A lone tryptophan sits on a strand at this site on RKP, an E3 ubiquitin-protein ligase from Arabidopsis thaliana. The loops around it carry arginines, lysines, glutamines and an aspartate, along with a little hydrophobic surface. Our candidate binder is a 123-residue nanobody, which at the outset has no reliably predicted position on the target.

The target sequence: KLHGDLDVSVSQREGISVVHHGVGPPIVGLEEFSICGDIRIVKPPLVLESLALFSSARANACIWKGKWMYEVALETSGIQQLGWATLACPFTDQKGVGDADDSYAFDGRRVSKWNKEAEPYGQSWVAGDVIGCCIDLNCDEIYFYRNGVSLGAAFTGIRKLGPGFGYYPAISLSQGERCELNFGAYPF

The starting nanobody: QVQLQESGGGLVQAGGSLRLSCTTSGFTFSHYAFSWFRQAPGEEREFVGAISWYGGETDYADSVKGRFTISRDNAKNTFYLQMNSLKTEDTAVYYCAADRGLEYYHSDEYDYWGQGTQVTVSS

Predicted complex (target, then binder):
């Protein structure tokens, strides 16, 4: 599960259970059918390596309310775009998380935040760093941590989407980049 | 889907000036670093100059430094090479190239290339 304050209210409708704050399986992983590019996946733990020039993936759960976090342990320190995207966010061999306006990313190689446009943000990263990717839908903010230290709010006023149409953890990796994802299966 | 199109080449007398443009489509222009390369007949492709994705850092080959200026216009998705004080040795096909990397390269390891535009400098 994504790490966060979850108000679990289950609404049964046509045989579907809907959690008020998010939709997804009890143990969050990748949505492998929607991977763009070519990603080698090792489980457990969940380690990704991009074999294509640029690859993108989403988790198989989203949220539309509350405060949530996942972590990315960097095995390499090149260009990666880590953050949050809607289900409809287009991924192509040239566009990933943060390249469209319904997605938001931090990239510590270029020391920038991405939401359609780049702006300076954060600190440079090195292999071994752990990046916290946080969304706060109570305050409509996205922010990031590096090794437990806040980098400050990256995005404010983000659009709320409502039940079943929330934001997914999402990452993009340049060729040869590797990282380990923790969606809450082990302590942060 | 990704396209880079050079324009502005042609014939010019030594000492003259010429401006090349590289118009791009199919990617988010502001995410990319850009470089110009050139290739004279029978020679290997050589680096001319580059500009970072922020547009504030430029680098030039020694042979053109002080004479050539690179700039970018994110609003027009266009990357420029202003060539002044042209010499006959500047005669070549000029290529624009794009890469998603933070740093530009002096080598020809770029992801995307234009088709090239001929620049001919006569004495």
């Amino acid at each position: 599960k994504l790490h966060g304050d979850l108000d679990v209210s289950v609404s049964q409708r046509e045989g579907i259970s809907v959690v008020h704050h998010g939709v997804g399986p009890p143990i969050v992983g990748l949505e492998e059918f929607s991977i763009c590019g070519d990603i080698r996946i090792v489980k457990p733990p969940l380690v990704l390596e991009s074999l294509a020039l640029f690859s993108s993936a989403r988790a198989n759960a989203c949220i539309w309310k509350g405060k949530w976090m996942y972590e990315v342990a960097l095995e390499t320190s090149g260009i990666q775009q880590l953050g949050w995207a809607t289900l409809a966010c287009p991924f192509t061999d040239q566009k990933g998380v943060g390249d469209a306006d319904d997605s938001y990313a931090f990239d510590g190689r270029r020391v920038s935040k991405w939401n359609k446009e780049a702006e300076p943000y954060g600190q440079s990263w090195v292999a071994g760093d752990v990046i916290g990717c946080c969304i706060d839908l109570n305050c409509d903010e996205i922010y990031f941590y590096r090794n437990g230290v806040s980098l400050g709010a990256a995005f404010t006023g983000i659009r709320k989407l409502g039940p079943g149409f929330g934001y997914y953890p999402a990452i993009s990796l340049s060729q040869g980049e590797r990282c380990e994802l923790n969606f809450g299966a082990y302590p942060f | 889907q990704v396209q880079l199109q050079e324009s502005g080449g042609g014939l010019v007398q030594a000492g003259g000036s010429l401006r090349l443009s590289c118009t791009t489509s199919g990617f988010t222009f502001s995410h990319y670093a850009f470089s110009w390369f050139r290739q004279a007949p029978g020679e290997e492709r050589e680096f001319v100059g580059a500009i970072s994705w922020y547009g504030g850092e430029t680098d030039y080959a020694d042979s053109v430094k002080g004479r050539f200026t690179i700039s970018r216009d994110n609003a027009k998705n266009t990357f420029y090479l202003q060539m002044n004080s042209l010499k006959t040795e500047d005669t070549a096909v000029y290529y624009c190239a794009a890469d998603r990397g933070l740093e530009y390269y002096h080598s020809d390891e770029y992801d995307y290339w234009g088709q090239g535009t001929q620049v001919t400098v006569s004495s």

Every structure and binding effect here is computed, and none is measured. Each mutant is built on the running best and compared with it. Residues are numbered sequentially along each chain, without an antibody numbering scheme.

## Mutant 1: p.Ser30Lys and p.Tyr54Ser

Introducing p.Ser30Lys in CDR1 and p.Tyr54Ser in CDR2 greatly increases the binder's predicted affinity. The nanobody now settles into a defined pose. Its Lys30 lies against the target's Trp114, hydrogen-bonds to the backbone of target Lys116 and forms a salt bridge with target Glu117. Lysine suits such a spot, with a hydrocarbon stem to rest on an aromatic ring and a charged tip to reach polar partners.

Binder Ser54 makes no lasting contact, though losing a bulky tyrosine could matter too. The mutations arrive together, so neither can claim the credit alone. Both go into the running best.

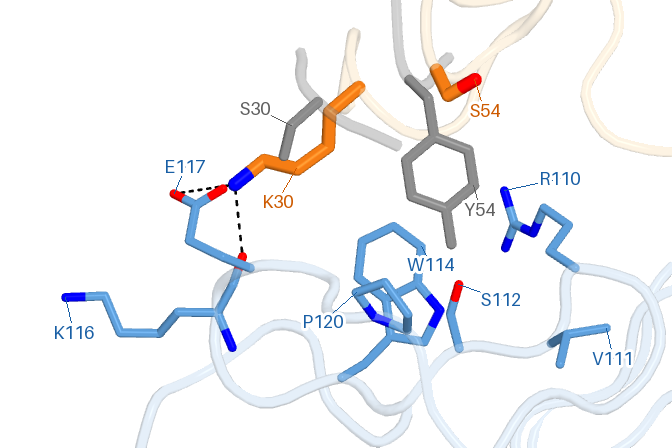
Mutations p.Ser30Lys and p.Tyr54Ser, with old side chains in gray, new ones in orange and target residues, including Trp114, Lys116 and Glu117, in blue. In every panel, a dashed line is a polar contact in that particular model; the discussion ignores those that don't recur across predictions.

## Mutant 2: p.Thr28Tyr and p.Asp99Glu

Pairing p.Thr28Tyr in CDR1 with p.Asp99Glu in CDR3 is roughly binding-neutral in the model. Like the threonine, Tyr28 touches target Gln94 and hydrogen-bonds to it through its own backbone. It also reaches the target's Lys95 and Asp99, trading a bond to the backbone of Gln94 for one to that of Asp99.

The binder's own residue 99 has no stable contact in either form. Elsewhere, binder Arg100 gains a salt bridge to target Asp99, while binder Glu103 loses one to target Arg109. These changes may cancel out, and neither mutation is kept.

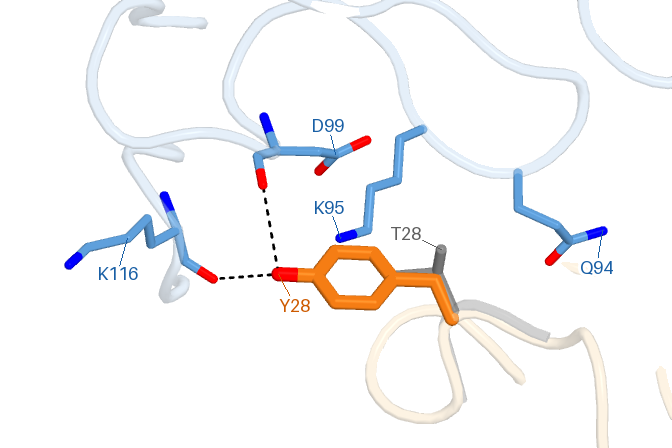
Mutation p.Thr28Tyr with target Gln94, Lys95, Asp99 and Lys116.

## Mutant 3: p.Trp53Glu

If p.Trp53Glu is engineered into CDR2, the target is predicted to find the binder a far looser partner. Binder Trp53 rests against the target's Arg110, Trp114 and Ala118, and with glutamate in its place the model no longer finds a convincing pose. An acid might seem a good match for the arginine, but this patch apparently needs the broad, flat surface of the ring. Trp53 stays.

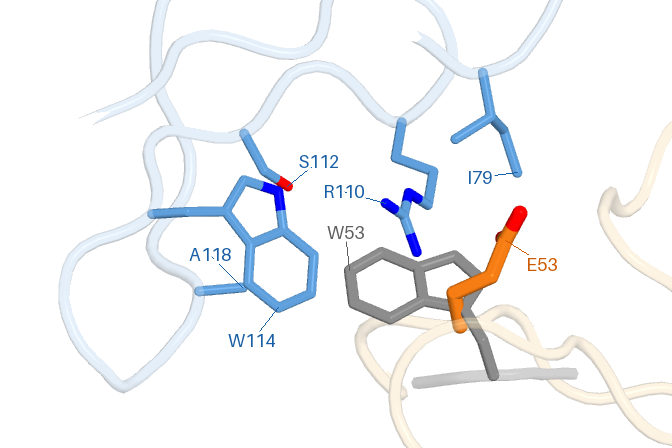
Mutation p.Trp53Glu with target residues including Arg110, Trp114 and Ala118.

## Mutant 4: p.Glu103Lys

Introducing p.Glu103Lys into CDR3 greatly increases computed affinity. That is surprising, because Glu103 forms a salt bridge with target Arg109, whereas the lysine holds on to nothing.

The gains appear next door: binder Arg100 now pairs with target Asp99, and binder Leu102 settles against target Ile79, although binder Thr28 loses its packing on target Gln94. Perhaps releasing the glutamate's tether lets CDR3 sit more favorably. This mutant becomes the running best.

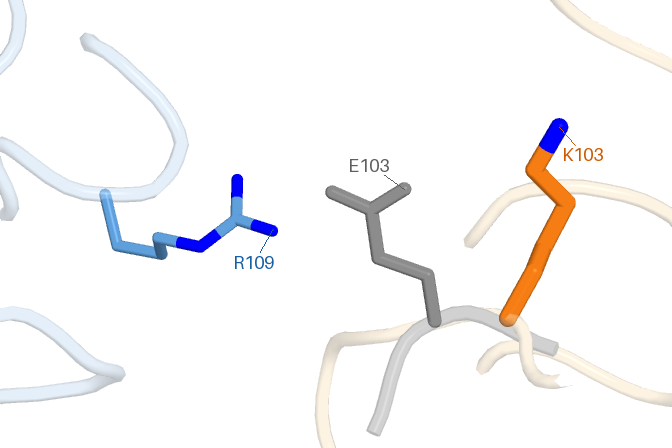
Mutation p.Glu103Lys with target Arg109.

## Mutant 5: p.His31Val and p.Leu102Trp

Together, p.His31Val in CDR1 and p.Leu102Trp in CDR3 are a large loss for predicted binding, leaving no dependable pose. In the running best, His31 hydrogen-bonds to the target's Asp99 and Arg110 and touches its Trp114, while binder Leu102 nestles against target Ile79 and Arg109.

Valine cannot make side-chain hydrogen bonds, and tryptophan may be too large for the leucine's place. Either could be responsible, and both are dropped.

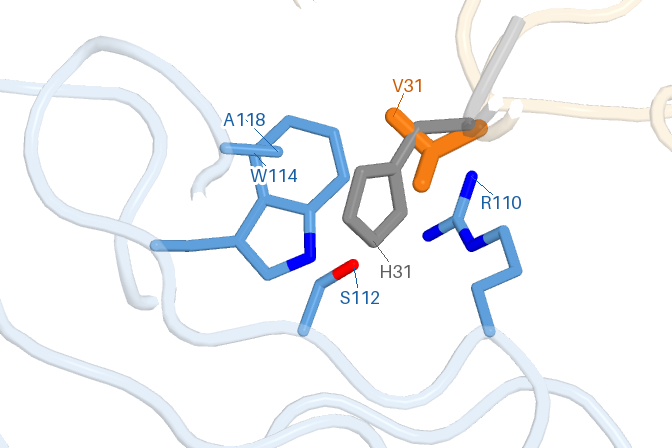
Mutation p.His31Val, with the old binder laid onto the new pose beside target Arg110, Ser112, Trp114 and Ala118.

## Mutant 6: p.Thr28Asp, p.Tyr105Thr and p.Ser107Pro

With p.Thr28Asp in CDR1 and p.Tyr105Thr and p.Ser107Pro in CDR3, the target is expected to find the binder an essentially unchanged partner. Asp28 gains packing on the target's Gln94 and Lys95 and a salt bridge to the latter, but sits near the like charge of target Asp99.

Meanwhile, binder Lys30 loses its salt bridge to target Glu117 and ends up near the positive Lys95. Binder Val2 and Asp111 also lose their packing, and positions 105 and 107 stay out of contact. The new attraction seems to be paid for elsewhere, and the running best stands.

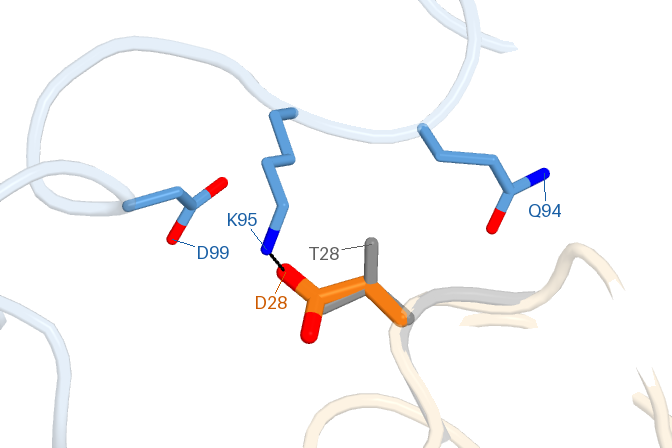
Mutation p.Thr28Asp with target Gln94, Lys95 and Asp99.

## Mutant 7: p.Tyr105Thr and p.Ser107Pro

Introducing just p.Tyr105Thr and p.Ser107Pro probably decreases predicted affinity. Neither position engages the target consistently, before or after, and the only contact change is that binder Thr28 regains its packing on target Gln94. The contacts do not explain the result, and the pair is set aside.

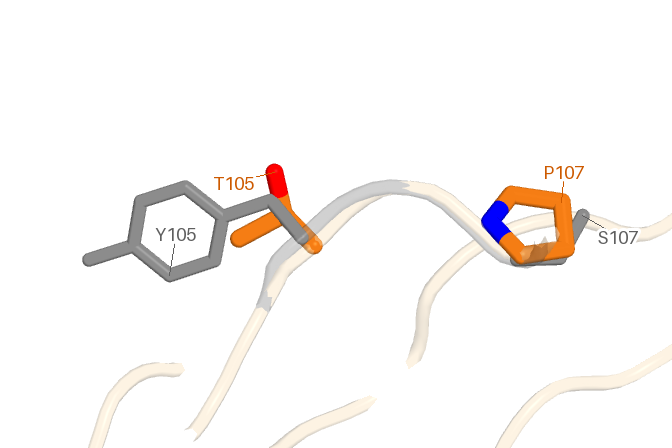
Mutations p.Tyr105Thr and p.Ser107Pro, with no target residue close enough to draw.

## Mutant 8: p.Thr28Asp and p.His106Ser

Combining p.Thr28Asp with p.His106Ser in CDR3 is a slight loss for modelled binding. Asp28 again pairs with target Lys95 while sitting close to target Asp99, and binder position 106 has no regular partner either way.

Binder Lys30 gives up both its salt bridge to target Glu117 and its hydrogen bond to the backbone of target Lys116, and binder Val2 leaves target Gln94. Those losses may outweigh the new bridge. Neither mutation is adopted here.

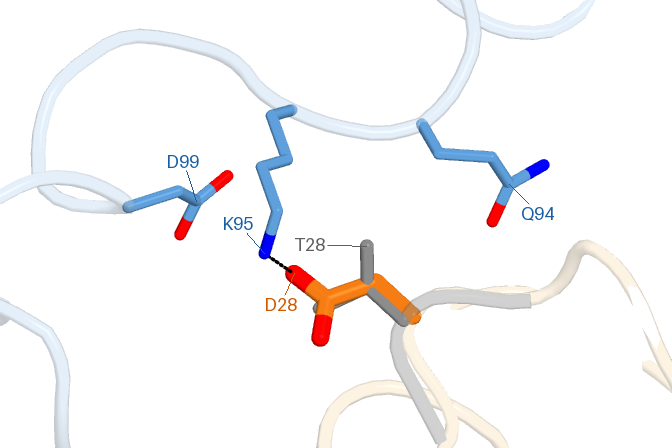
Mutation p.Thr28Asp beside the target's Gln94, Lys95 and Asp99.

## Mutant 9: p.Thr28Asp, p.Lys103Tyr and p.His106Ser

If p.Thr28Asp, p.Lys103Tyr and p.His106Ser are engineered in together, the target is predicted to find the binder a slightly tighter partner. Asp28 gains its bridge to target Lys95, and binder Lys30 again loses its bridge to target Glu117. This time, however, Lys30 keeps its backbone partner and binder Val2 stays on target Gln94.

Only p.Lys103Tyr separates this mutant from the previous one, so it tips the balance in this background. Neither lysine nor tyrosine makes a persistent contact there, which suggests an indirect effect. All three mutations join the running best.

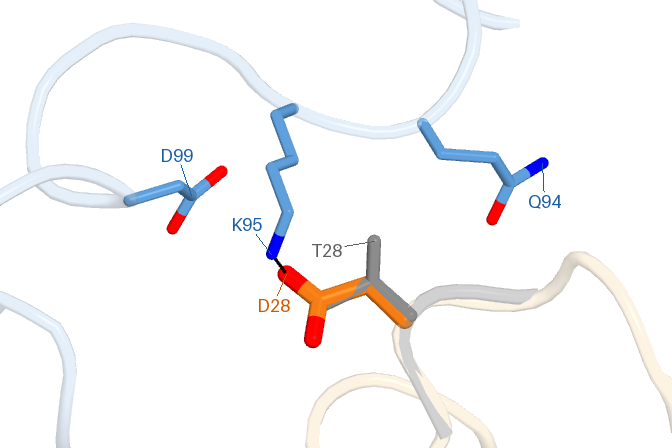
Target Gln94, Lys95 and Asp99 around the binder's p.Thr28Asp.

## Mutant 10: p.Ser35Gly, p.Tyr105Thr and p.Ser107Ala

Introducing p.Ser35Gly in CDR1 with p.Tyr105Thr and p.Ser107Ala leaves computed affinity about the same. None of the old or new residues holds a contact with the target, so trimming these side chains appears to matter little. The mutations are not carried forward.

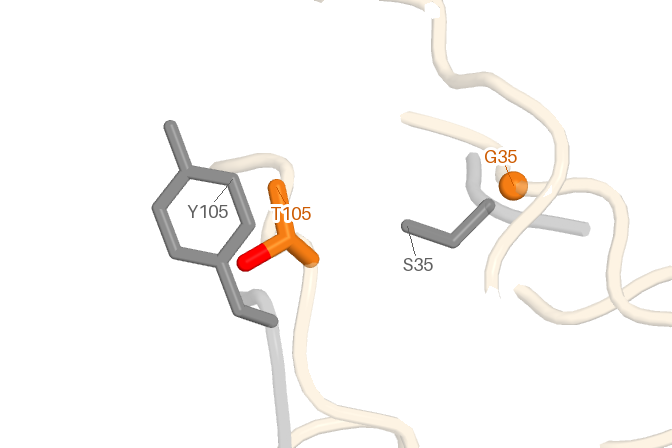
Mutations p.Ser35Gly and p.Tyr105Thr, with no target residue near enough to show.

## Mutant 11: p.Asp28Trp and p.Arg100Leu

The combination of p.Asp28Trp in CDR1 and p.Arg100Leu in CDR3 is a large predicted loss for binding, and the pose becomes uncertain. Binder Arg100 is unusually well connected. Despite lying near the target's Arg110, it leans on target Phe54, hydrogen-bonds to target Gln81 and the Gln94 backbone, and forms a salt bridge with target Asp99.

Leucine can do none of that polar work, while Trp28 forfeits the bridge to target Lys95. Since position 28 accepted tyrosine earlier, losing the arginine is the likelier cause, though no mutant isolates it. Both mutations are discarded.

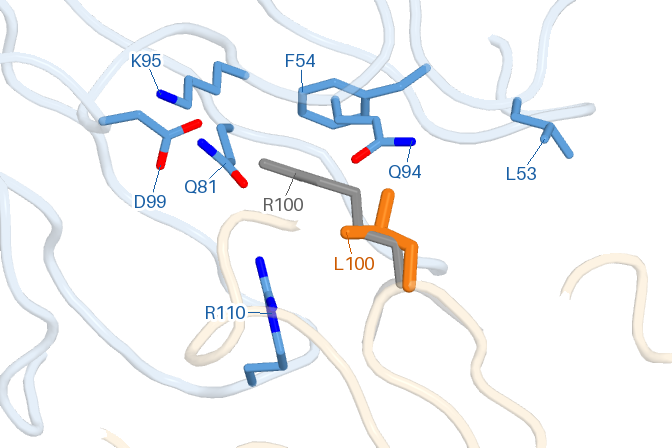
Mutation p.Arg100Leu with target residues including Phe54, Gln81, Gln94 and Asp99.

## Mutant 12: p.Tyr103Lys, p.Tyr105Thr and p.Ser107Pro

Given p.Tyr103Lys, p.Tyr105Thr and p.Ser107Pro, the binder is expected to be much the same partner for the target. All three CDR3 positions remain without a firm contact. Lysine's uneventful return suggests that tyrosine's advantage at 103 is small or depends on its neighbors. The running best is unchanged.

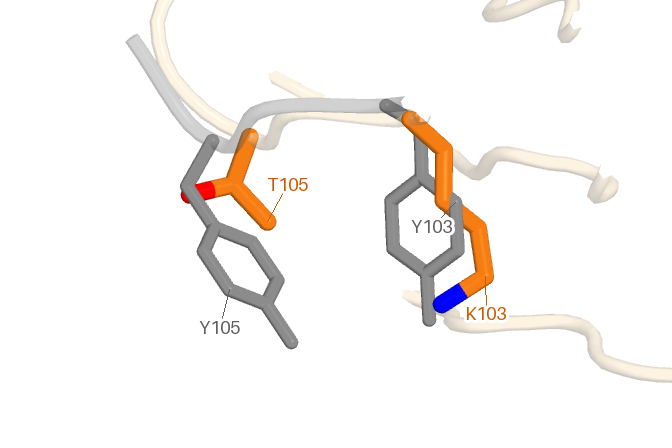
Mutations p.Tyr103Lys and p.Tyr105Thr, with no target residue within drawing range.

## Mutant 13: p.Ser107Pro

Introducing p.Ser107Pro alone leaves predicted affinity essentially unchanged. Neither serine nor proline engages the target. Binder Leu102 slips off target Ile79 at no evident cost, hinting that this particular contact is dispensable. Ser107 is retained.

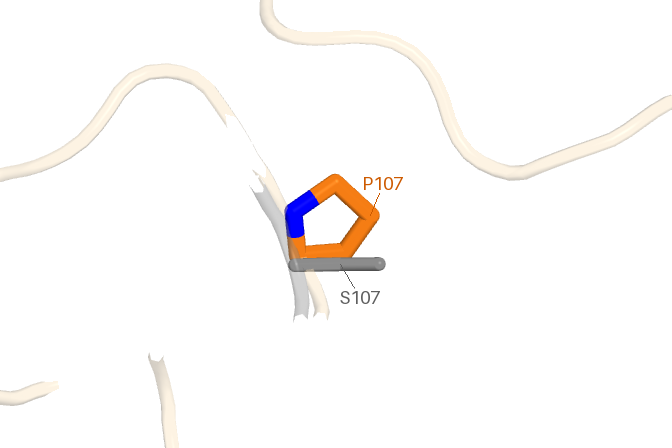
Mutation p.Ser107Pro, with no target residue close enough to appear.

## Mutant 14: p.Tyr105Thr, p.Ser107Pro and p.Glu109Arg

The CDR3 trio of p.Tyr105Thr, p.Ser107Pro and p.Glu109Arg is about binding-neutral in the model. None of these positions has a sustained target contact before or after, which may be why even a charge reversal makes so little difference. None is kept.

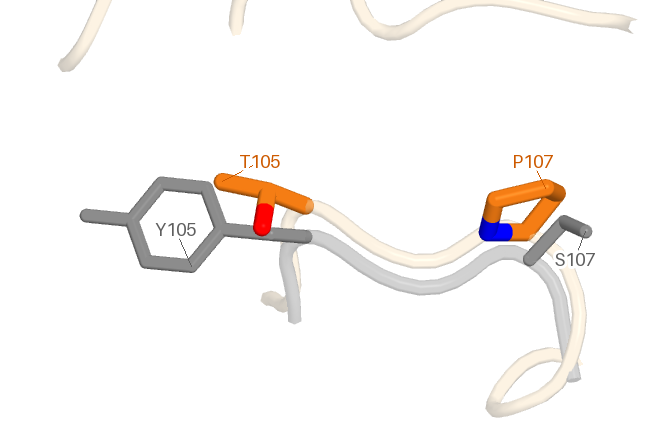
Mutations p.Tyr105Thr and p.Ser107Pro, with the target too distant to draw.

## What RKP wants from a binder

The overall best is mutant 9, predicted to bind far better than the starting nanobody. Relative to that start, it carries p.Thr28Asp, p.Ser30Lys, p.Tyr54Ser, p.Glu103Tyr and p.His106Ser.

Its sequence: QVQLQESGGGLVQAGGSLRLSCTTSGFDFKHYAFSWFRQAPGEEREFVGAISWSGGETDYADSVKGRFTISRDNAKNTFYLQMNSLKTEDTAVYYCAADRGLYYYSSDEYDYWGQGTQVTVSS

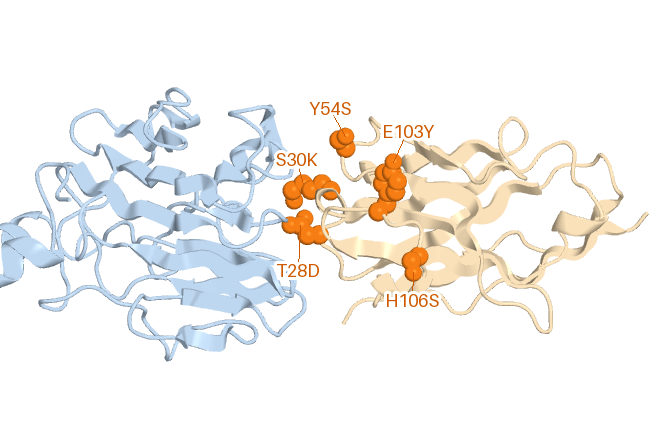
The whole final complex, with the target in pale blue, the binder in pale orange and side chains that differ from the start as orange spheres.

The predictions favor a binder that surrounds the target's Trp114, with a large aromatic at binder position 53, a hydrogen-bonding histidine at 31 and a long, positive lysine at 30, the last tested only alongside serine at 54. In CDR3, they favor arginine at 100 to reach the target's Gln81, Gln94 and Asp99, and a medium-sized hydrophobic residue at 102. Binder Val2 and Tyr32 add contacts with target Gln94, and binder Asp111 and Tyr112 cover target Leu53, though none of these is tested by mutation.

Binder position 28 is more forgiving, with threonine, tyrosine and aspartate all keeping its backbone bond to target Gln94. At 103, lysine or tyrosine is preferred to glutamate, despite the salt bridge that glutamate offers. The changes tried at 35, 105, 107 and 109 bring no predicted gain. Above all, the predictions argue against an acid at 53, against valine at 31 combined with tryptophan at 102, and against leucine at 100 combined with tryptophan at 28.